The target was protein-N(pi)-phosphohistidine--D-fructose phosphotransferase, from bacteria.

Target sequence: MYIVCVAACPTGVAHTFMAAEALEITGKSRGHEIKVETQGSMGAENEITADDLARADGVIIAADVAINNKERFDGMLKLECSVADPIKFGEAVFEAIEQEINHG

Starting minibinder sequence: SSEEERIVARLTPQIDAVLIELVRKIGETPTVKRLKKIFSGILQAGGPEERENLELLLIVVKNLLKEVNQ

Here is the predicted structure of the unmutated complex.
């Protein structure tokens, strides 16, 4: 599956990057194609594009703050969790969105 | 504080050992380089979040090693 993600943390650049790496590691180990946009005090990196959204099967929003441009994901299958959840509970995060995608 | 310092001292060599093993198994990939940079950044910054950040980083590097070993 193609799963696009946003990671955002209000204070820690390290949390955002660790979540992004965890999402890629766990998602790819489960056989998915993964793209992670990071949002922080220095702006957004690896931004999710309209072309990405057109082919994505689901969205994971791993954030401790409101993310920028969340309206891009309106009408899409979304899982929302904390920035630490992909790190601590990565398998459960992917199990949850996979279940939603498969029941959709 | 003293307990925090002991935990940090215990976590640091564990993370280093996992990163060394990752380099041995898969080399200096972009992911391994980023994780090393995150590690150095946490240690340089220190502060009240240092312990928590190292605990989370240990989880990430162990998960990558587990994936590499499969």
């Amino acid at each position: 599956m193609y799963i696009v993600c946003v990671a955002a943390c209000p204070t820690g650049v390290a949390h955002t990057f660790m979540a992004a790496e965890a999402l890629e590691i766990t998602g790819k180990s489960r056989g998915h194609e993964i793209k992670v946009e990071t949002q922080g005090s220095m702006g957004a990196e690896n931004e999710i594009t309209a072309d990405d959204l057109a082919r994505a099967d689901g969205v994971i929003i791993a954030a401790d703050v409101a993310i920028n441009n969340k309206e891009r994901f309106d009408g899409m299958l979304k899982l929302e969790c904390s920035v630490a959840d992909p790190i601590k509970f990565g398998e459960a995060v992917f199990e949850a969105i996979e279940q939603e995608i498969n029941h959709g | 504080s003293s307990e925090e310092e002991r935990i940090v001292a215990r976590l640091t060599p564990q993370i280093d050992a996992v990163l060394i093993e990752l380099v041995r198994k898969i080399g200096e990939t972009p992911t391994v380089k980023r994780l090393k940079k995150i590690f150095s950044g946490i240690l340089q910054a220190g502060g009240p979040e240092e312990r928590e950040n190292l605990e989370l980083l240990l989880i990430v590097v162990k998960n990558l090693l587990k994936e590499v070993n499969q």

All structures and binding effects described here came from computation, and none was measured.

## Design 1: L56K

With L56K engineered into the binder, the target was predicted to find it a far looser partner than the starting sequence, which remained the baseline. L56, in the binder's third helix, had rested against target M18, I87 and K88, whereas the lysine variant could not be placed reliably. A positive charge was probably ill suited to two nonpolar neighbours and another lysine.

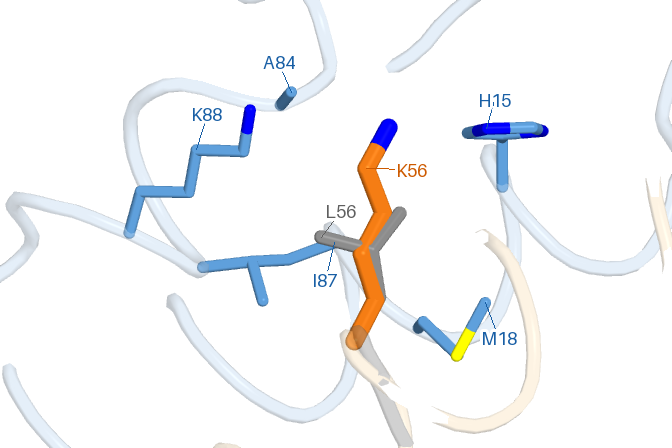
L56K laid onto the baseline pose, with the old side chain in gray, the new one in orange and target H15, M18, A84, I87 and K88 in blue. Only one of the repeated predictions is pictured each time, with dashes for its possible hydrogen bonds; only those that persist from model to model count as bonds in the text.

## Design 2: E49W

The mutation modelled here was E49W, and it appeared to leave binding essentially unaffected. In the binder's third helix, E49 had only grazed target T11 and H15. Tryptophan made fuller contact with the loop residue T11, but this apparently peripheral contact brought no clear benefit, and the mutation was not kept.

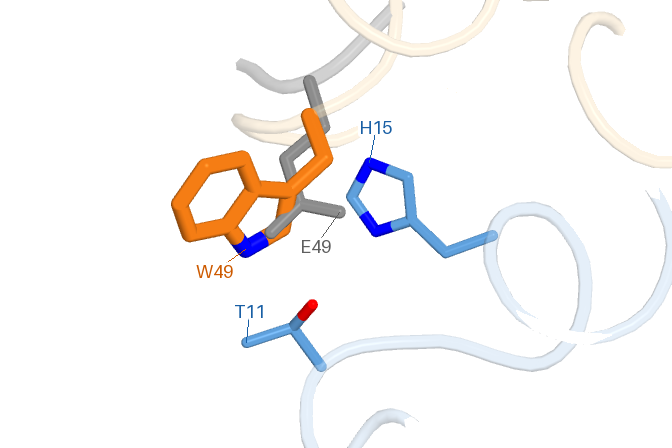
E49W with target T11 and H15.

## Design 3: R34Y

Once R34Y was made, the binder was expected to grip the target far more loosely than the baseline did. R34, in the binder's second helix, had lain against target E21 and formed a salt bridge with it. Tyrosine gave no dependable bound model, plausibly because a neutral ring could not replace that charge pairing. Arginine was retained.

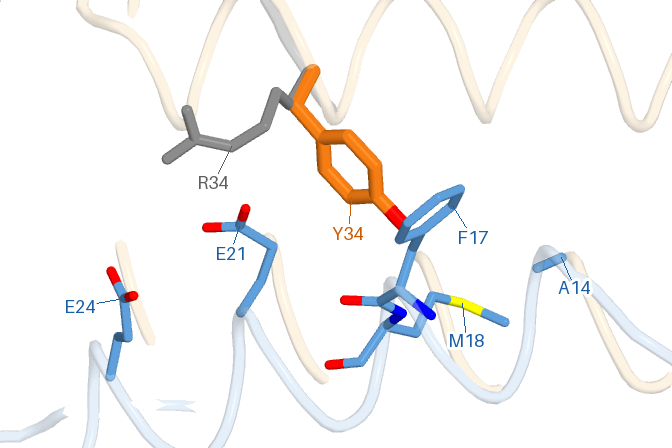
R34Y laid onto the baseline pose, with target A14, F17, M18, E21 and E24.

## Design 4: L35K

Introducing L35K made the binder a much looser predicted partner for the target. L35, in the binder's second helix, had leaned on target E21. Although lysine could in principle pair with that glutamate, no reliable binding arrangement emerged, suggesting that the position needed leucine's nonpolar bulk. The baseline stood.

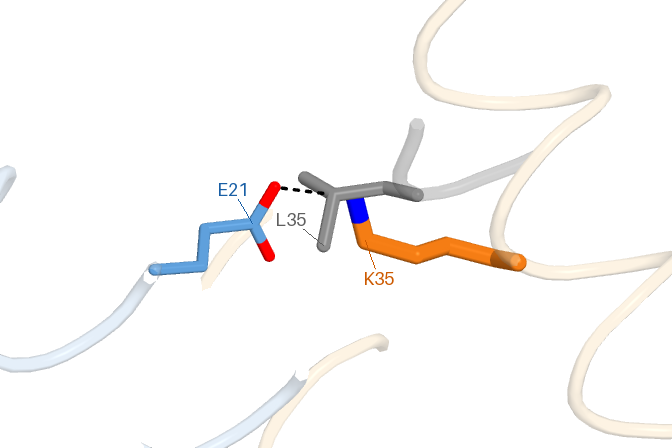
L35K with target E21.

## Design 5: L56V

In this case L56V was modelled, and it appeared to impair binding severely. The complex became too uncertain to show what replaced leucine's contacts with target M18, I87 and K88. Nonpolar character alone seemed insufficient, perhaps because valine is shorter and less favourable in a helix. Leucine was kept.

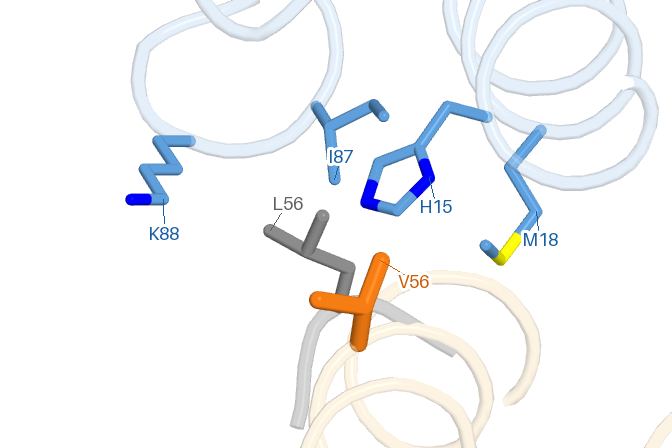
L56V with target H15, M18, I87 and K88.

## Design 6: E67D

After E67D, the binder was predicted to hold the target about as tightly as the baseline did. E67, near the end of the binder's third helix, had rested on target S29, while the shorter aspartate only brushed target I25 and S29. The glutamate contact therefore seemed to contribute little. The mutation was not carried forward.

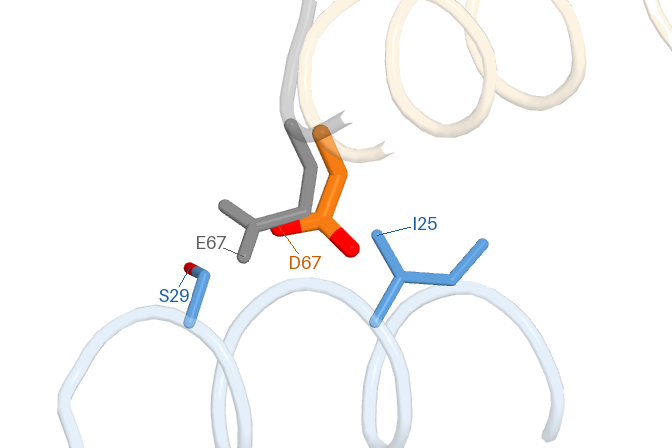
E67D with target I25 and S29.

## Design 7: I38Y

With I38Y built in, the target was expected to find the binder a largely unchanged partner. I38, in the binder's second helix, had contacted target F17 and M18. Tyrosine kept F17 but exchanged M18 for target E21, to which it formed a hydrogen bond. Binder L56 also gained contact with target H15, while binder R34 lost its close packing against E21. These changes may have cancelled out, and isoleucine stayed.

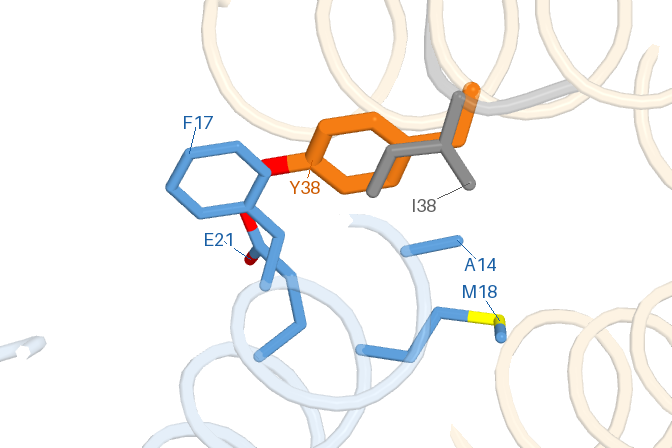
I38Y with target A14, F17, M18 and E21.

## Design 8: V60S

Modelling of V60S indicated greatly impaired binding. In the binder's third helix, valine had touched target I87, whereas serine met target M18. Binder R34 lost its packing and salt bridge with target E21 and met F17 instead, binder I38 gained target A14, and binder E67 traded target S29 for I25. A small polar residue probably supported this nonpolar region poorly, unsettling other contacts. The mutation was dropped.

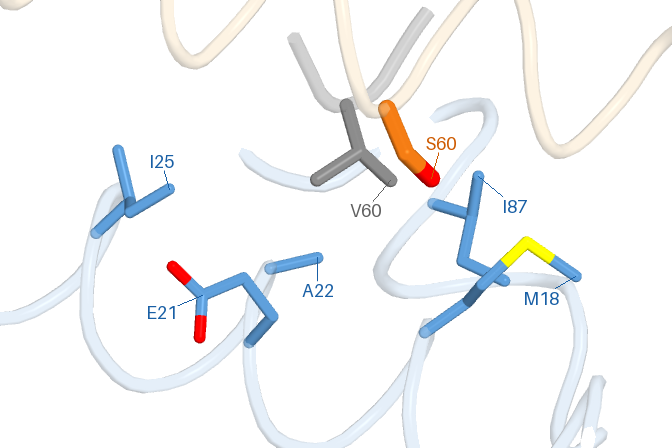
V60S with target M18, E21, A22, I25 and I87.

## Design 9: L64S

Once L64S was made, the computed grip on the target was looser than that of the baseline. L64, in the binder's third helix, had sat against target I25, which serine scarcely reached. The loss of a hydrophobic pairing was the likely cost, and leucine was retained.

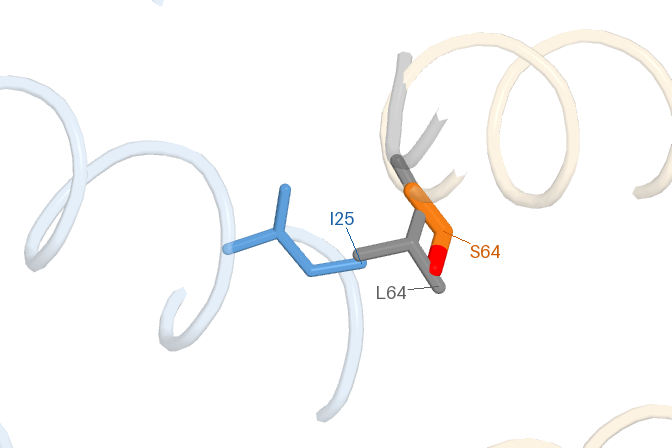
L64S with target I25.

## Design 10: L35G

A binder carrying L35G was predicted to be a far looser partner. Glycine gave up leucine's contact with target E21 and only skimmed F17, and the binder shifted. Binder R34 lost its packing and salt bridge with E21 and moved against F17, binder I38 exchanged target M18 for A14, and binder V60 gained M18. Removing the side chain may have both withdrawn support and loosened the helix. The baseline was unchanged.

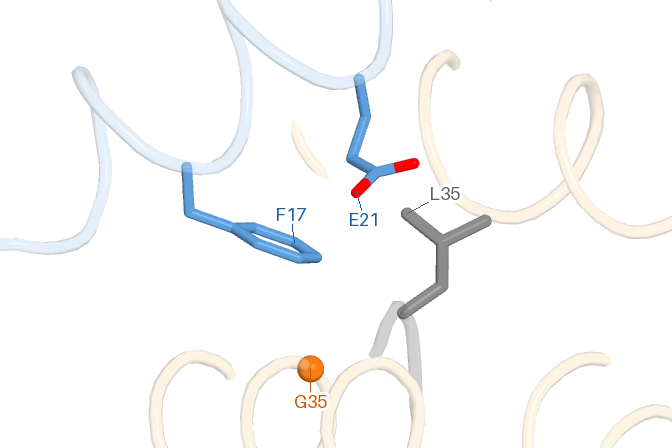
L35G with target F17 and E21.

## Design 11: R34L

The change modelled here was R34L, and it appeared to weaken binding greatly. Leucine could not form arginine's salt bridge and hardly reached target E21, and neighbouring binder L35 lost its own contact with E21. Together with R34Y, this suggested a need for a long, positively charged side chain. R34 was kept.

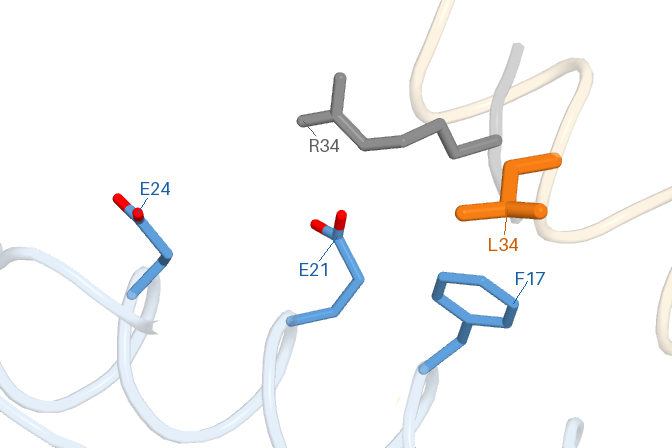
R34L with target F17, E21 and E24.

## Design 12: V60L

With V60L in place, the binder was predicted to grip the target more tightly than the baseline did. Where valine had contacted target I87, leucine settled against M18, E21 and A22, all on one target helix. Its extra carbon probably let it fill space that valine and serine could not. This design became the baseline, and V60L was carried forward.

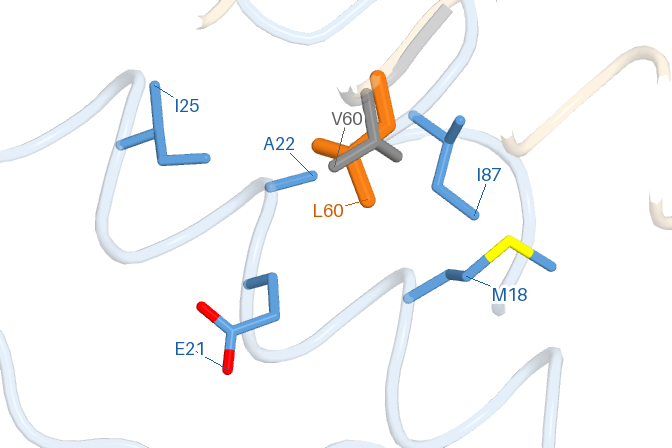
V60L with target M18, E21, A22, I25 and I87.

## Design 13: E52I

When E52I was engineered into the new baseline, the target was expected to find it a looser partner. At this site in the binder's third helix, glutamate and isoleucine alike made only glancing contact with target H15, so the contacts did not explain the decline. Glutamate was retained.

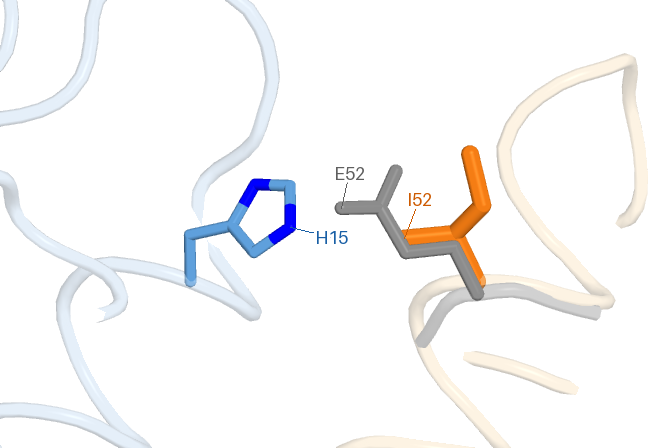
E52I with target H15.

## Design 14: E67M

The modelled mutation was E67M, which appeared to leave binding about the same. In the baseline, binder E67 touched target S29 and lay near the like-charged target E91. Methionine removed that charge, kept S29 and added target I25, which binder T31 also came to contact. These additions yielded no clear advantage, and the mutation was not adopted.

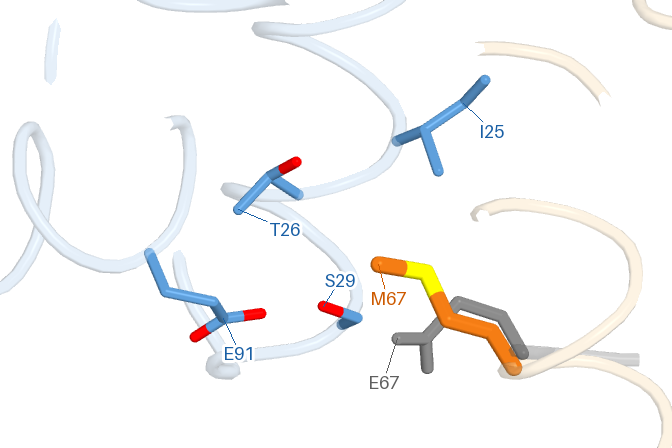
E67M with target I25, T26, S29 and E91.

## Design 15: E67H

Once E67H was made, the binder was expected to hold on about as firmly as the baseline did. Histidine preserved the contact with target S29 without placing a negative charge near target E91. Relief of that repulsion was apparently not enough by itself, and the baseline stood.

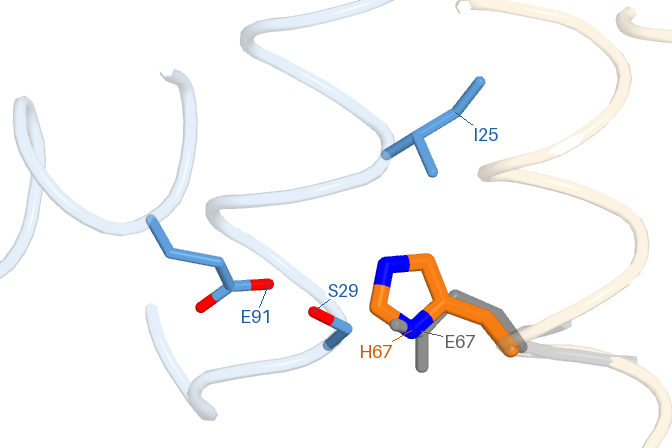
E67H with target I25, S29 and E91.

## Design 16: L60F

Engineering L60F into the binder gave the target a far looser predicted partner. Phenylalanine contacted target M18, E21 and A22 as leucine had, but the binder moved. Binder R34 and L35 both left E21 for target F17, breaking the salt bridge, and binder I38 gained target A14. The rigid ring was probably too bulky for the original arrangement. Leucine was kept.

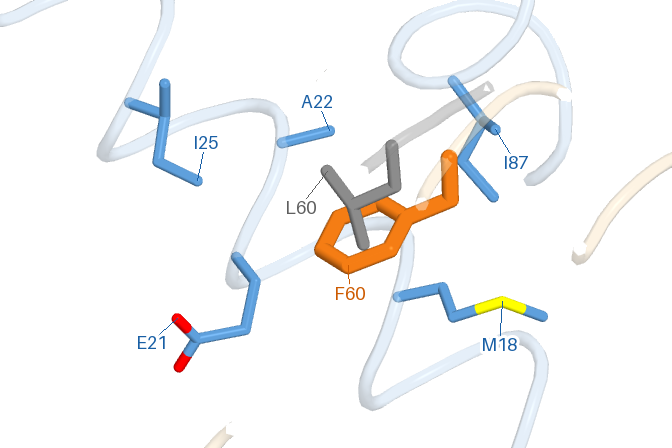
L60F with target M18, E21, A22, I25 and I87.

## Design 17: L35R

Here L35R was modelled, and it appeared to impair binding severely. Leucine had rested against target E21, but the arginine variant had no trustworthy placement on the target. As with lysine, a nearby acid did not make a positive charge suitable. Both results, along with glycine's, pointed to a need for nonpolar bulk, and L35 stayed.

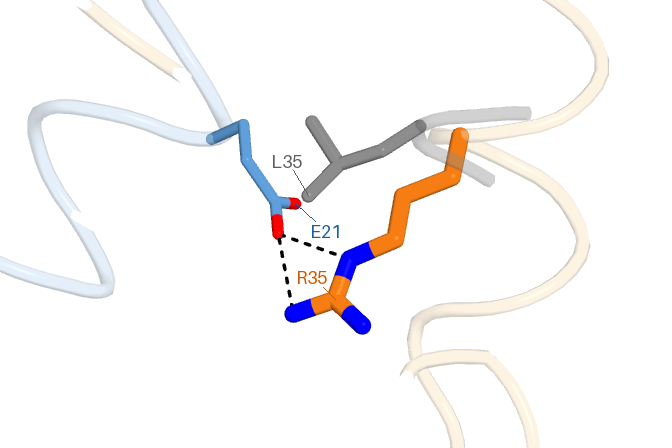
L35R with target E21.

## Design 18: E67L

After E67L, the binder was predicted to grip the target more tightly than the baseline did. Leucine kept the contact with target S29 and removed the negative charge near target E91, while T31, in the binder's second helix, gained contact with target I25. Methionine had done all this without benefit, so the contacts did not account for the difference, although leucine's lower flexibility may have helped. The mutation was kept.

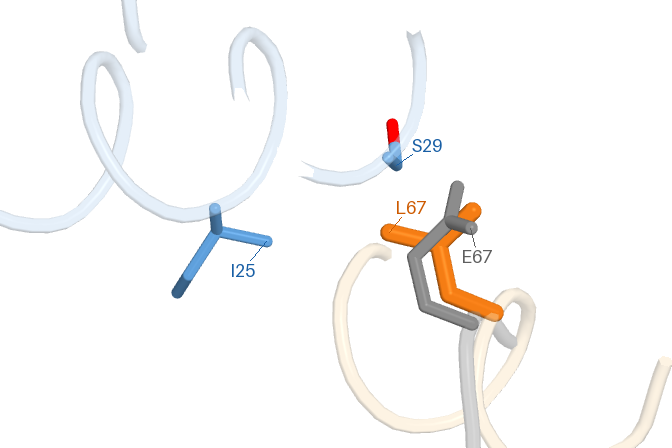
E67L with target I25 and S29.

## Final design and interface preferences

The best design overall was V60L+E67L. It was predicted to bind far better than the starting sequence, and its interface was modelled with confidence.

Final sequence: SSEEERIVARLTPQIDAVLIELVRKIGETPTVKRLKKIFSGILQAGGPEERENLELLLILVKNLLKLVNQ

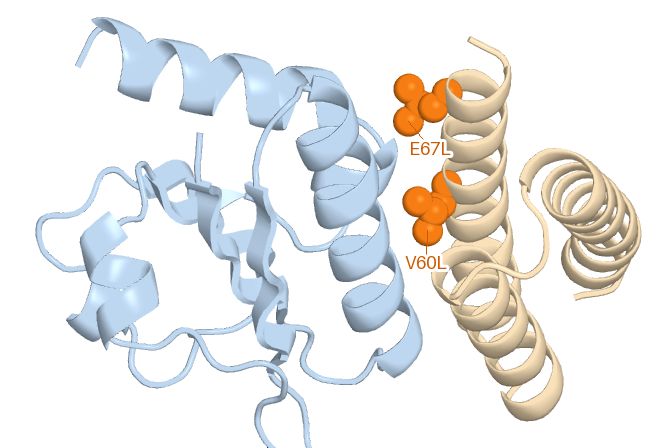
The whole final complex, with the target in pale blue, the binder in pale orange and the V60L+E67L side chains as orange spheres.

The predictions favoured a mostly nonpolar face on the binder's second and third helices, together with a salt bridge. On the second helix, they preferred arginine at position 34 to pair with target E21 and leucine at 35 to lie against it. Position 38, beside target F17, accepted isoleucine or tyrosine.

On the third helix, they favoured leucine at 56 against target M18, I87 and K88, at 60 against M18, E21 and A22, at 64 against I25, and at 67 against S29. Size appeared to matter at 60, where leucine outperformed both smaller and larger residues, whereas 67 tolerated every replacement tried. The final model also placed binder T31 against target I25, I42 against A14, N53 and L57 against M18, and I59 against I87, with a hydrogen bond from N53 to target H15. Those binder positions were not varied, so their preferences remained untested.

The predictions argued against uncharged replacements at binder position 34, positive charge at 35 or 56, shrinking the side chains at 35, 56, 60 or 64, phenylalanine at 60 and isoleucine at 52. Designs that gained contacts while breaking the salt bridge between binder R34 and target E21 were consistently predicted to bind far more weakly.